User: The target is acetyl-CoA carboxylase from Lactobacillaceae, possibly a single domain of it.

Target sequence: MKNDADTIIERIEPLFKRVPRTMYHIQCVNNKYDQVYNFFFITQPQHKRPHSIPLHSVHTYDLGYLETVIKAIKQRTQLSIEFTGFMGQRWPVAQKEIQFKKRWDED

Starting minibinder: MESNQERFYRLLREFVARVGGEARRLARLYEQDKEEISDDEIQWFLSQFGPFSLDRFERFIRSQ

Predicted complex (target, then binder):
């Protein structure tokens, strides 16, 4: 049975290529309006715009569940994960503030 | 008739003129290249600033 983390990891594998001077990471976006966590594969060649490829949407809108998904992903990839739209939130099990990128509609 | 891509780049120019900081820096990276951009990539860009549509993006810019 495929779960959210399995789906994300499977979709990353064919996309990841080691290209010089290119940064790669996973981004998790908190869409509070639609109540969904959207995952993207982000590539950014040096001094160029980022390119995003949608990976998966996690519709279980629960931070504790998301924490389990994130932990599972981190065990299977070395790619960093950026969190966007999580201002003021903390991981419920780890009890640590989520490092986040502030959006214009926050505050 | 204006495509979503054409509308996006038109609005982006106005956005860059009115905002600063990281938002301006990210927007300038798009403006400098003006590569073909899909509807999905437009939505991704807008989602970095909120759950925007192009209509809401335009309204946001006008309020600045």
């Amino acid at each position: 049975m495929k779960n959210d983390a399995d789906t994300i990891i499977e979709r990353i594998e064919p996309l990841f290529k080691r290209v010089p001077r290119t940064m790669y990471h996973i981004q998790c976006v908190n869409n509070k309006y639609d109540q969904v966590y959207n995952f993207f594969f982000i590539t950014q060649p040096q001094h160029k715009r980022p390119h995003s490829i949608p990976l998966h949407s996690v519709h279980t809108y629960d931070l504790g569940y998301l924490e389990t998904v994130i932990k599972a992903i981190k065990q299977r990839t070395q790619l960093s994960i950026e969190f966007t739209g999580f201002m003021g939130q903390r991981w419920p099990v780890a009890q640590k503030e989520i490092q986040f990128k502030k959006r214009w509609d926050e505050d | 008739m204006e495509s979503n891509q054409e509308r996006f780049y038109r609005l982006l120019r106005e956005f860059v003129a009115r905002v600063g900081g990281e938002a301006r820096r990210l927007a300038r990276l798009y403006e400098q290249d003006k590569e073909e951009i899909s509807d999905d990539e437009i939505q991704w860009f807008l989602s970095q600033f909120g759950p925007f549509s192009l209509d809401r993006f335009e309204r946001f810019i006008r309020s600045q």

All structures and binding effects here come from predictions, not measurements.

Tell me if replacing the binder's Tyr30 to Met and Gln32 to Met compromises binding.

Reply: Yes, predicted binding is severely compromised. In the template, the best design so far, Tyr30 rests against the target's Arg49 and Pro50, while Tyr30 and Gln32 hydrogen-bond to the backbone of its Pro50 and His47, respectively. Methionine can supply neither bond, which may be why no reliable pose emerges.

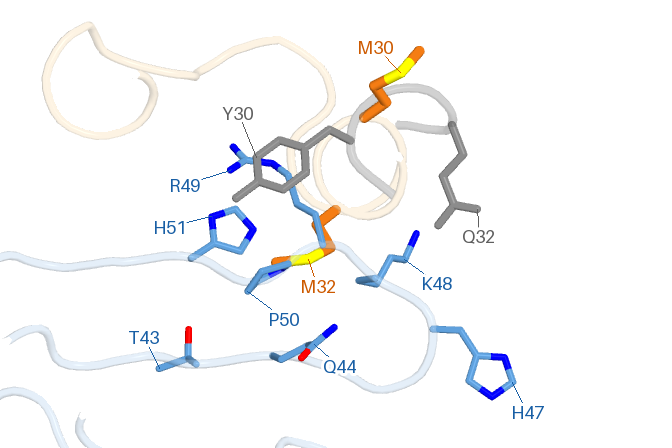
Tyr30 to Met and Gln32 to Met, overlaid on the template's pose near target His47, Arg49 and Pro50, with old side chains gray, new ones orange and target residues blue. Each close-up shows one of several predicted models, with close polar atoms joined by dashes; the description keeps to bonds found in a majority of the models.

User: Estimate whether Leu29 to Phe with Gln32 to Ala improves, impairs or maintains binding.

Reply: It likely impairs it. Leu29 lies against the target's Lys48 and Arg49, where a rigid ring may fit poorly, and alanine cannot make Gln32's hydrogen bond. The pose becomes uncertain.

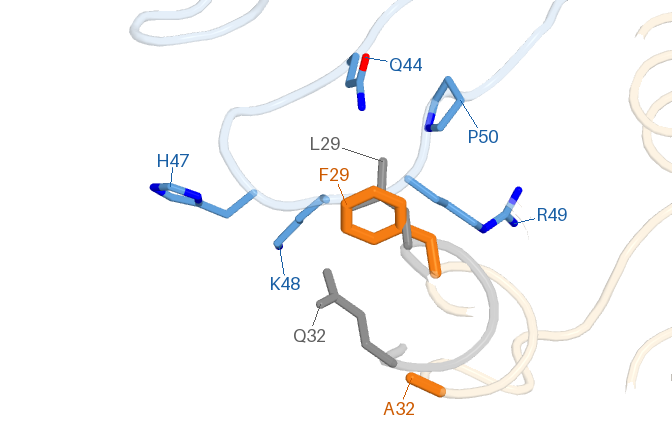
Leu29 to Phe and Gln32 to Ala near target His47, Lys48 and Arg49.

User: What would you anticipate from Phe15 to Arg with Leu26 to Ile?

Reply: A predicted decline. Phe15 only grazes the target's Trp104, whereas Arg15 forms a salt bridge with its Asp105. Position 26 trades target Pro50 for Trp104. However, the hydrogen bonds to target His47 and Asp105 disappear, perhaps outweighing the gains.

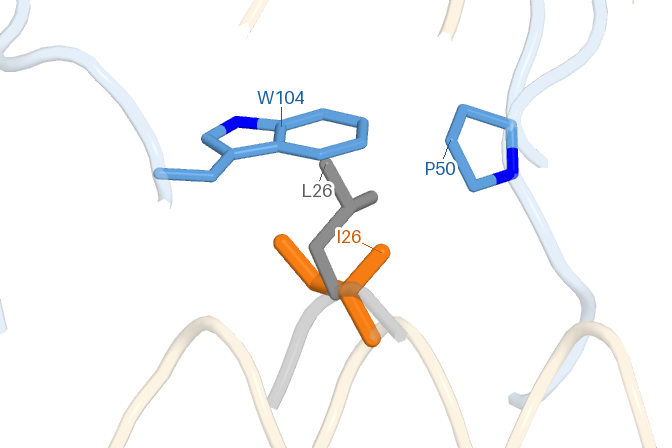
Leu26 to Ile near target Pro50 and Trp104.

User: Briefly, what is the expected effect of Tyr30 to Val with Asp33 to Glu?

Reply: They are expected to diminish binding. Valine lacks the ring and hydroxyl that engage the target's Pro50. Glutamate keeps the charge that pairs Asp33 with target Lys48, but is longer. With no dependable pose, either could be responsible.

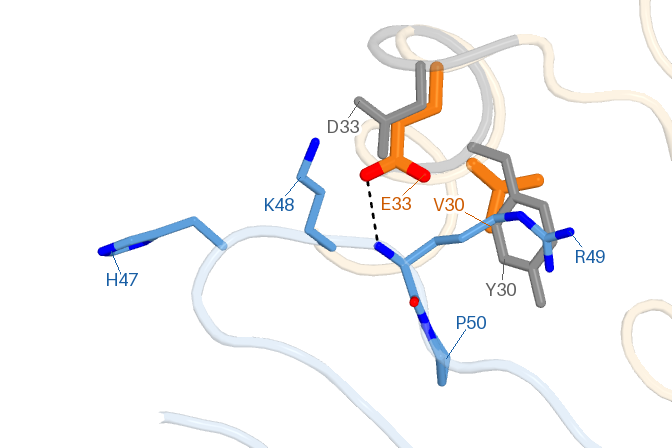
Tyr30 to Val and Asp33 to Glu near target Lys48, Arg49 and Pro50.

User: Might a variant with Leu26 to Tyr and Trp44 to Tyr bind more poorly?

Reply: No, it is predicted to bind better, and becomes the template. Tyr26 keeps leucine's contact with target Pro50. Like the tryptophan, Tyr44 covers the target's Gln27, Ile42 and Pro50. It gives up Phe40, Ser52 and a hydrogen bond to Gln27, but bonds to His25 and Glu82. A hydroxyl-tipped ring plausibly suits this partly greasy, partly polar strand surface, though Tyr26 may share the credit.

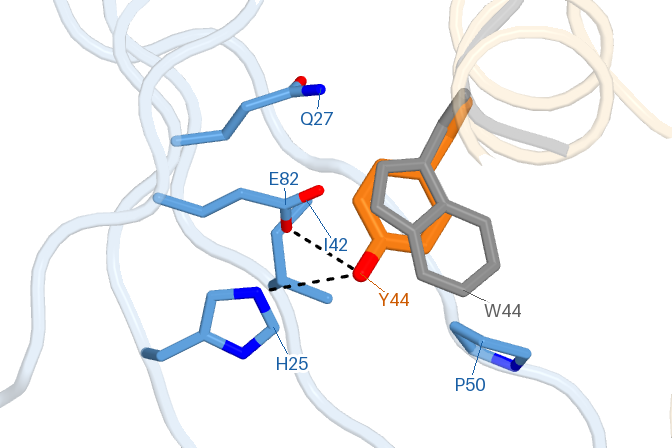
Trp44 to Tyr, with the old binder overlaid on the new pose, near target His25, Gln27, Ile42, Pro50 and Glu82.

User: Does Tyr44 to Trp with Gly50 to Leu compromise binding?

Reply: Yes, heavily, according to the prediction. The hydroxyl that reaches the target's His25 and Glu82 is gone, and no convincing pose remains. Gly50 has no lasting target contact, but leucine could strain its loop.

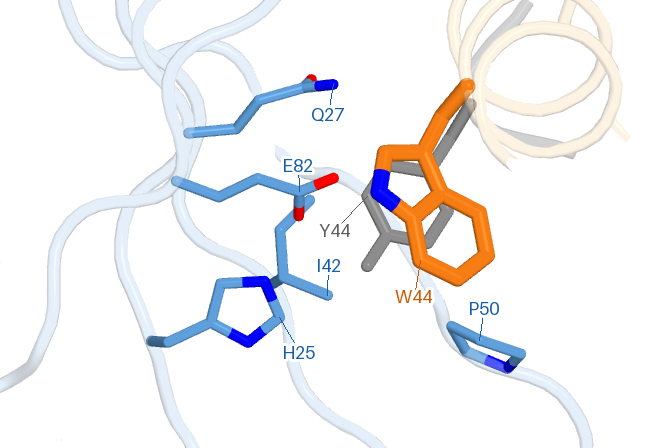
Tyr44 to Trp, overlaid on the template's pose, near target His25, Gln27 and Glu82.

User: What is your estimate for Leu29 to Tyr with Ile37 to Gln?

Reply: They likely impair binding greatly. Leu29 sits against the target's His47, Lys48 and Arg49, and Ile37 also touches Arg49. Such long side chains offer carbon stems for greasy packing, which more polar replacements may disturb, though the pose is too uncertain to tell.

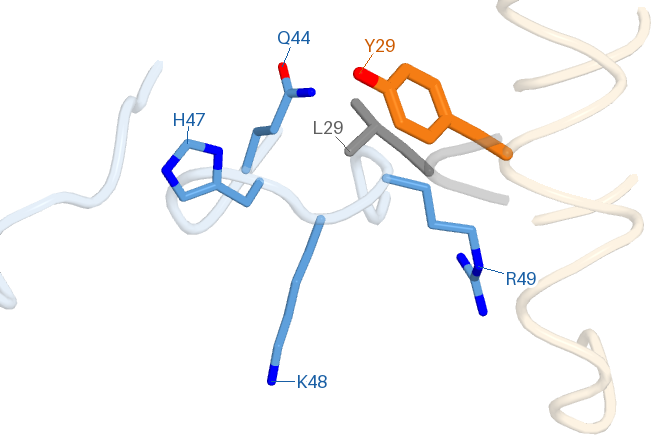
Leu29 to Tyr near target His47, Lys48 and Arg49.

User: If you tried Leu29 to Val with Phe49 to Arg, what would you anticipate?

Reply: A steep predicted decline, with no trustworthy pose. Valine may be too short to reach the target's loop, and arginine puts a charge where Phe49's ring meets target Trp104.

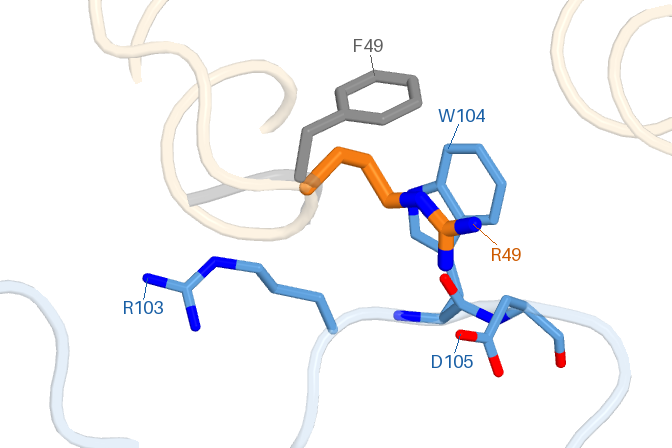
Phe49 to Arg, overlaid on the template's pose, near target Arg103, Trp104 and Asp105.

User: What is the expected effect of Arg25 to Gln with Tyr44 to Trp?

Reply: Binding is expected to diminish sharply, and the pose is unresolved. Arg25 makes no persistent target contact, so suspicion again falls on losing Tyr44's hydrogen bonds. Tryptophan does support a pose in the starting design, so context probably matters.

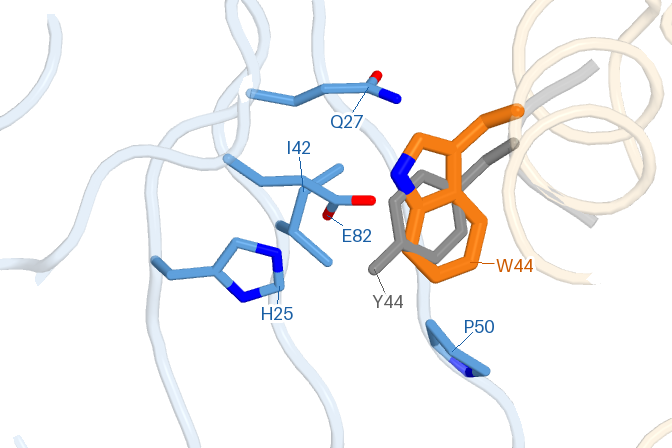
Tyr44 to Trp, overlaid on the template's pose, near target His25, Ile42 and Glu82.

User: Might Asp40 to Ala with Gly50 to Ser weaken binding?

Reply: No, predicted binding improves, and both replacements enter the template. Asp40 touches the target's Phe40, while Ala40 also reaches its Ser52 and Pro54. A small, uncharged side chain probably settles more easily on this largely nonpolar patch. Ser50 merely brushes target Asp105, but its share cannot be separated.

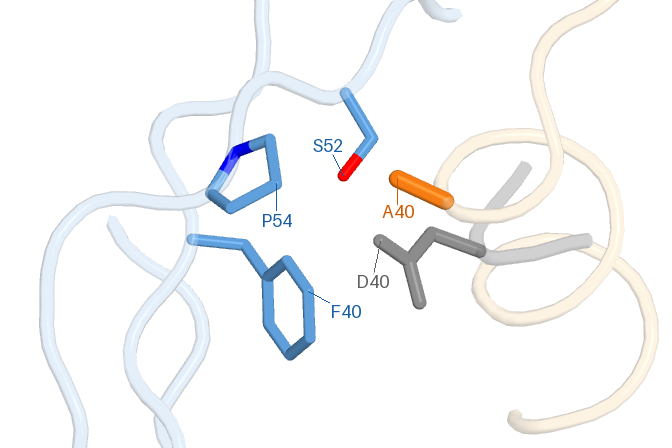
Asp40 to Ala near target Phe40, Ser52 and Pro54.

User: Tell me if Phe49 to Met with Phe52 to Arg compromises binding.

Reply: Yes, the predicted loss is large, and no credible pose forms. Phe52 has no stable target contact, so the likelier cause is removing Phe49's ring from the target's Trp104.

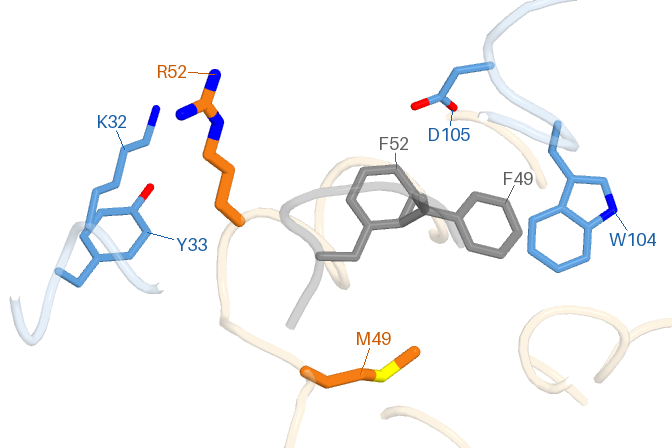
Phe49 to Met and Phe52 to Arg, overlaid on the template's pose, near target Tyr33, Trp104 and Asp105.

User: Estimate the effect of Arg28 to Glu with Phe49 to Met.

Reply: They likely impair binding badly. Neither residue at position 28 holds a target contact. Met49 bonds through its backbone to the target's Arg103 but loses the packing on Trp104, suggesting that a flexible chain substitutes poorly for a ring. Tyr44's bond to target His25 also goes.

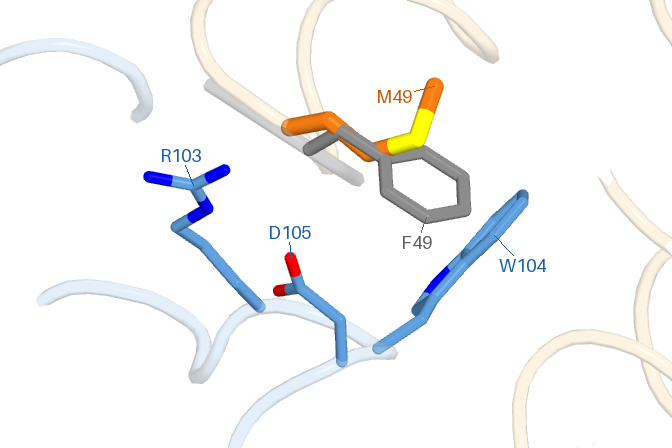
Phe49 to Met near target Arg103, Trp104 and Asp105.

User: What do you anticipate for Phe15 to Met with Ile37 to Lys?

Reply: A decline in predicted binding. Met15 preserves the contact with the target's Trp104. Lys37, like isoleucine, lies against target Arg49, but brings two positive charges together, which probably repel. The binder's Glu41 also loses its bond to the backbone of target Ser52.

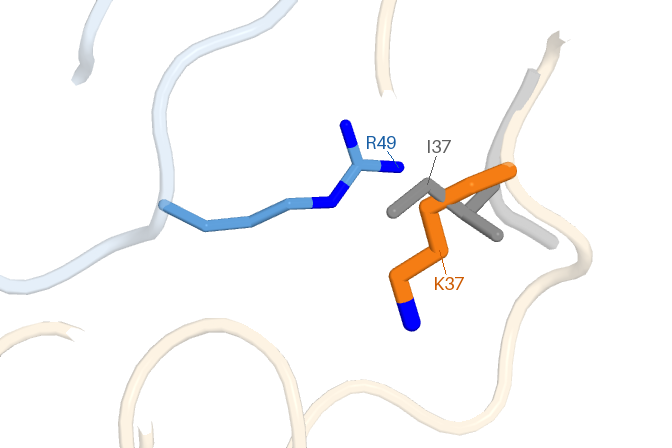
Ile37 to Lys beside target Arg49.

User: What should I expect from Leu29 to Glu with Glu35 to Tyr?

Reply: Greatly diminished binding is expected, with no reliable pose. Glutamate might seem suited to the target's Lys48 and Arg49, but sacrifices leucine's greasy packing. Tyrosine may also disrupt Glu35's hydrogen bonds to target Arg49 and His51.

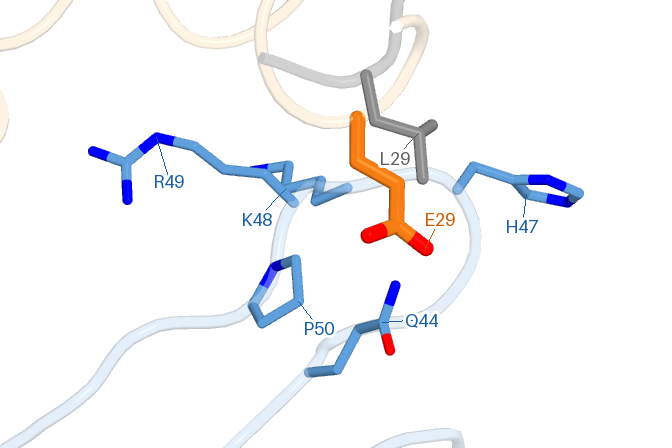
Leu29 to Glu, overlaid on the template's pose, near target His47, Lys48 and Arg49.

User: Might a variant with Ala40 to Arg and Phe49 to Tyr bind more poorly?

Reply: Yes, much poorer binding is expected. Tyr49 still meets the target's Trp104. Arg40 leaves alanine's patch at target Phe40 and Pro54, instead touching His51 and Ile53 and forming a backbone bond with Ser52. Arginine may be too bulky for that patch, though the added hydroxyl on Tyr49 could also cost something.

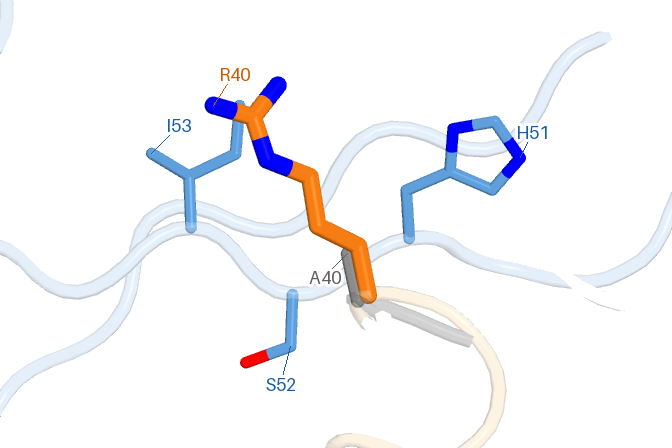
Ala40 to Arg, with the old binder overlaid on the new pose, near target His51, Ser52 and Ile53.

User: Do Glu22 to Ile and Ala23 to Glu compromise binding?

Reply: Yes, drastically in the prediction. Position 22 swaps a glancing contact with the target's Trp104 for one with Gln27. Ala23 nestles against Trp104, whereas Glu23 makes no sustained contact, perhaps being too large and charged. The binder shifts, pulling Tyr26 off Trp104 and Ala40 off target Phe40.

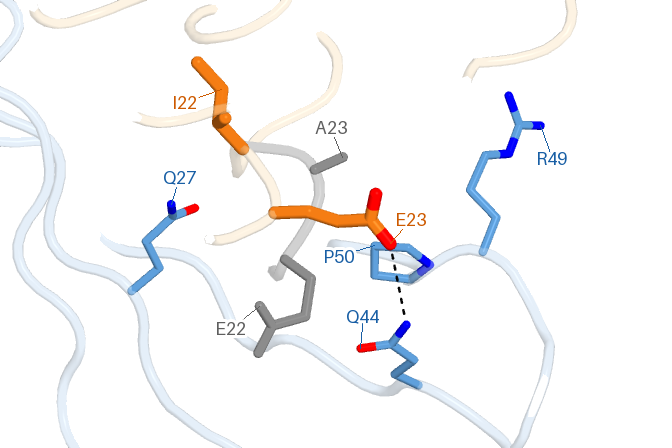
Glu22 to Ile and Ala23 to Glu, with the old binder overlaid on the new pose, near target Gln27, Arg49 and Pro50.

User: Estimate whether Phe52 to Arg with Ser53 to Ile improves, impairs or maintains binding.

Reply: It likely improves it, and this becomes the template. Neither original residue steadily touches the target, nor does Arg52, but Ile53 lies against its Asp105. Tyr30 gains target Trp104 and Tyr44 bonds to target Lys101, while Tyr26 leaves Pro50. The benefit may come from a closer fit along the target's C-terminal tail.

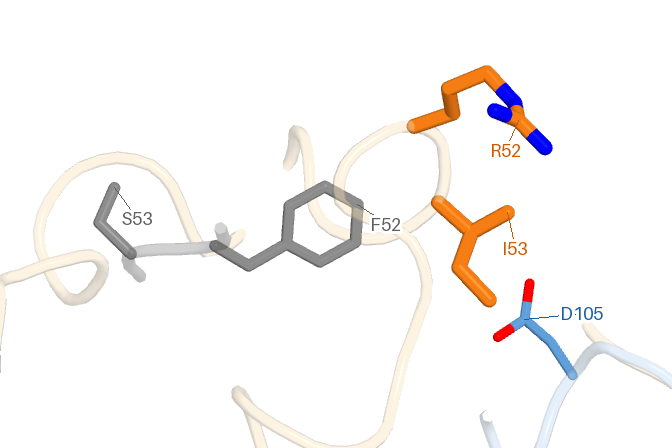
Phe52 to Arg and Ser53 to Ile, with the old binder overlaid on the new pose, near target Asp105.

User: What would you anticipate from Ala27 to Met with Phe49 to Met?

Reply: A large predicted decline. Position 27 stays clear of the target. Met49 exchanges phenylalanine's packing on the target's Trp104 and Asp105 for a backbone bond to Arg103, and Tyr30 loses Trp104 too. This again points to the missing ring.

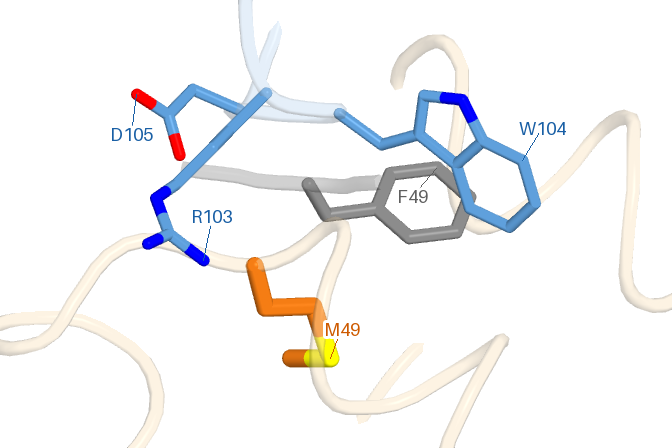
Phe49 to Met beside target Arg103, Trp104 and Asp105.

User: Which design is best overall, and what does this target want?

Reply: The last template, predicted to bind far better than the start, with a confidently modelled interface. It carries Tyr26, Ala40, Tyr44, Ser50, Arg52 and Ile53.

Final sequence: MESNQERFYRLLREFVARVGGEARRYARLYEQDKEEISDAEIQYFLSQFSPRILDRFERFIRSQ

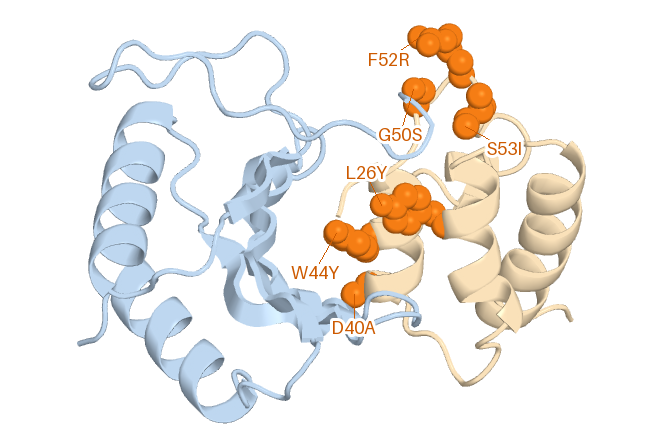
The final complex, with the target pale blue, the binder pale orange and side chains that differ from the start as orange spheres.

Every round pairs two replacements, so individual preferences are inferred. Against the target's loop from Lys48 to Pro50, the predictions favor greasy Leu29 and Ile37, aromatic Tyr30, and acidic Glu41 to pair with Arg49. On the target's strands, they favor small Ala40 over Phe40 and Pro54, and Tyr44, whose ring covers Gln27 and Ile42 while its hydroxyl reaches Glu82. Around the target's Trp104 and Asp105, they favor the rings of Tyr26 and Phe49, compact Ala23, hydrogen-bonding Gln48 and Ser50, and nonpolar Ile53.

They disfavor replacing the binder's Leu29, Tyr30 or Phe49, restoring tryptophan at 44, placing a positive charge at 37, and putting large charged side chains at 23 or 40.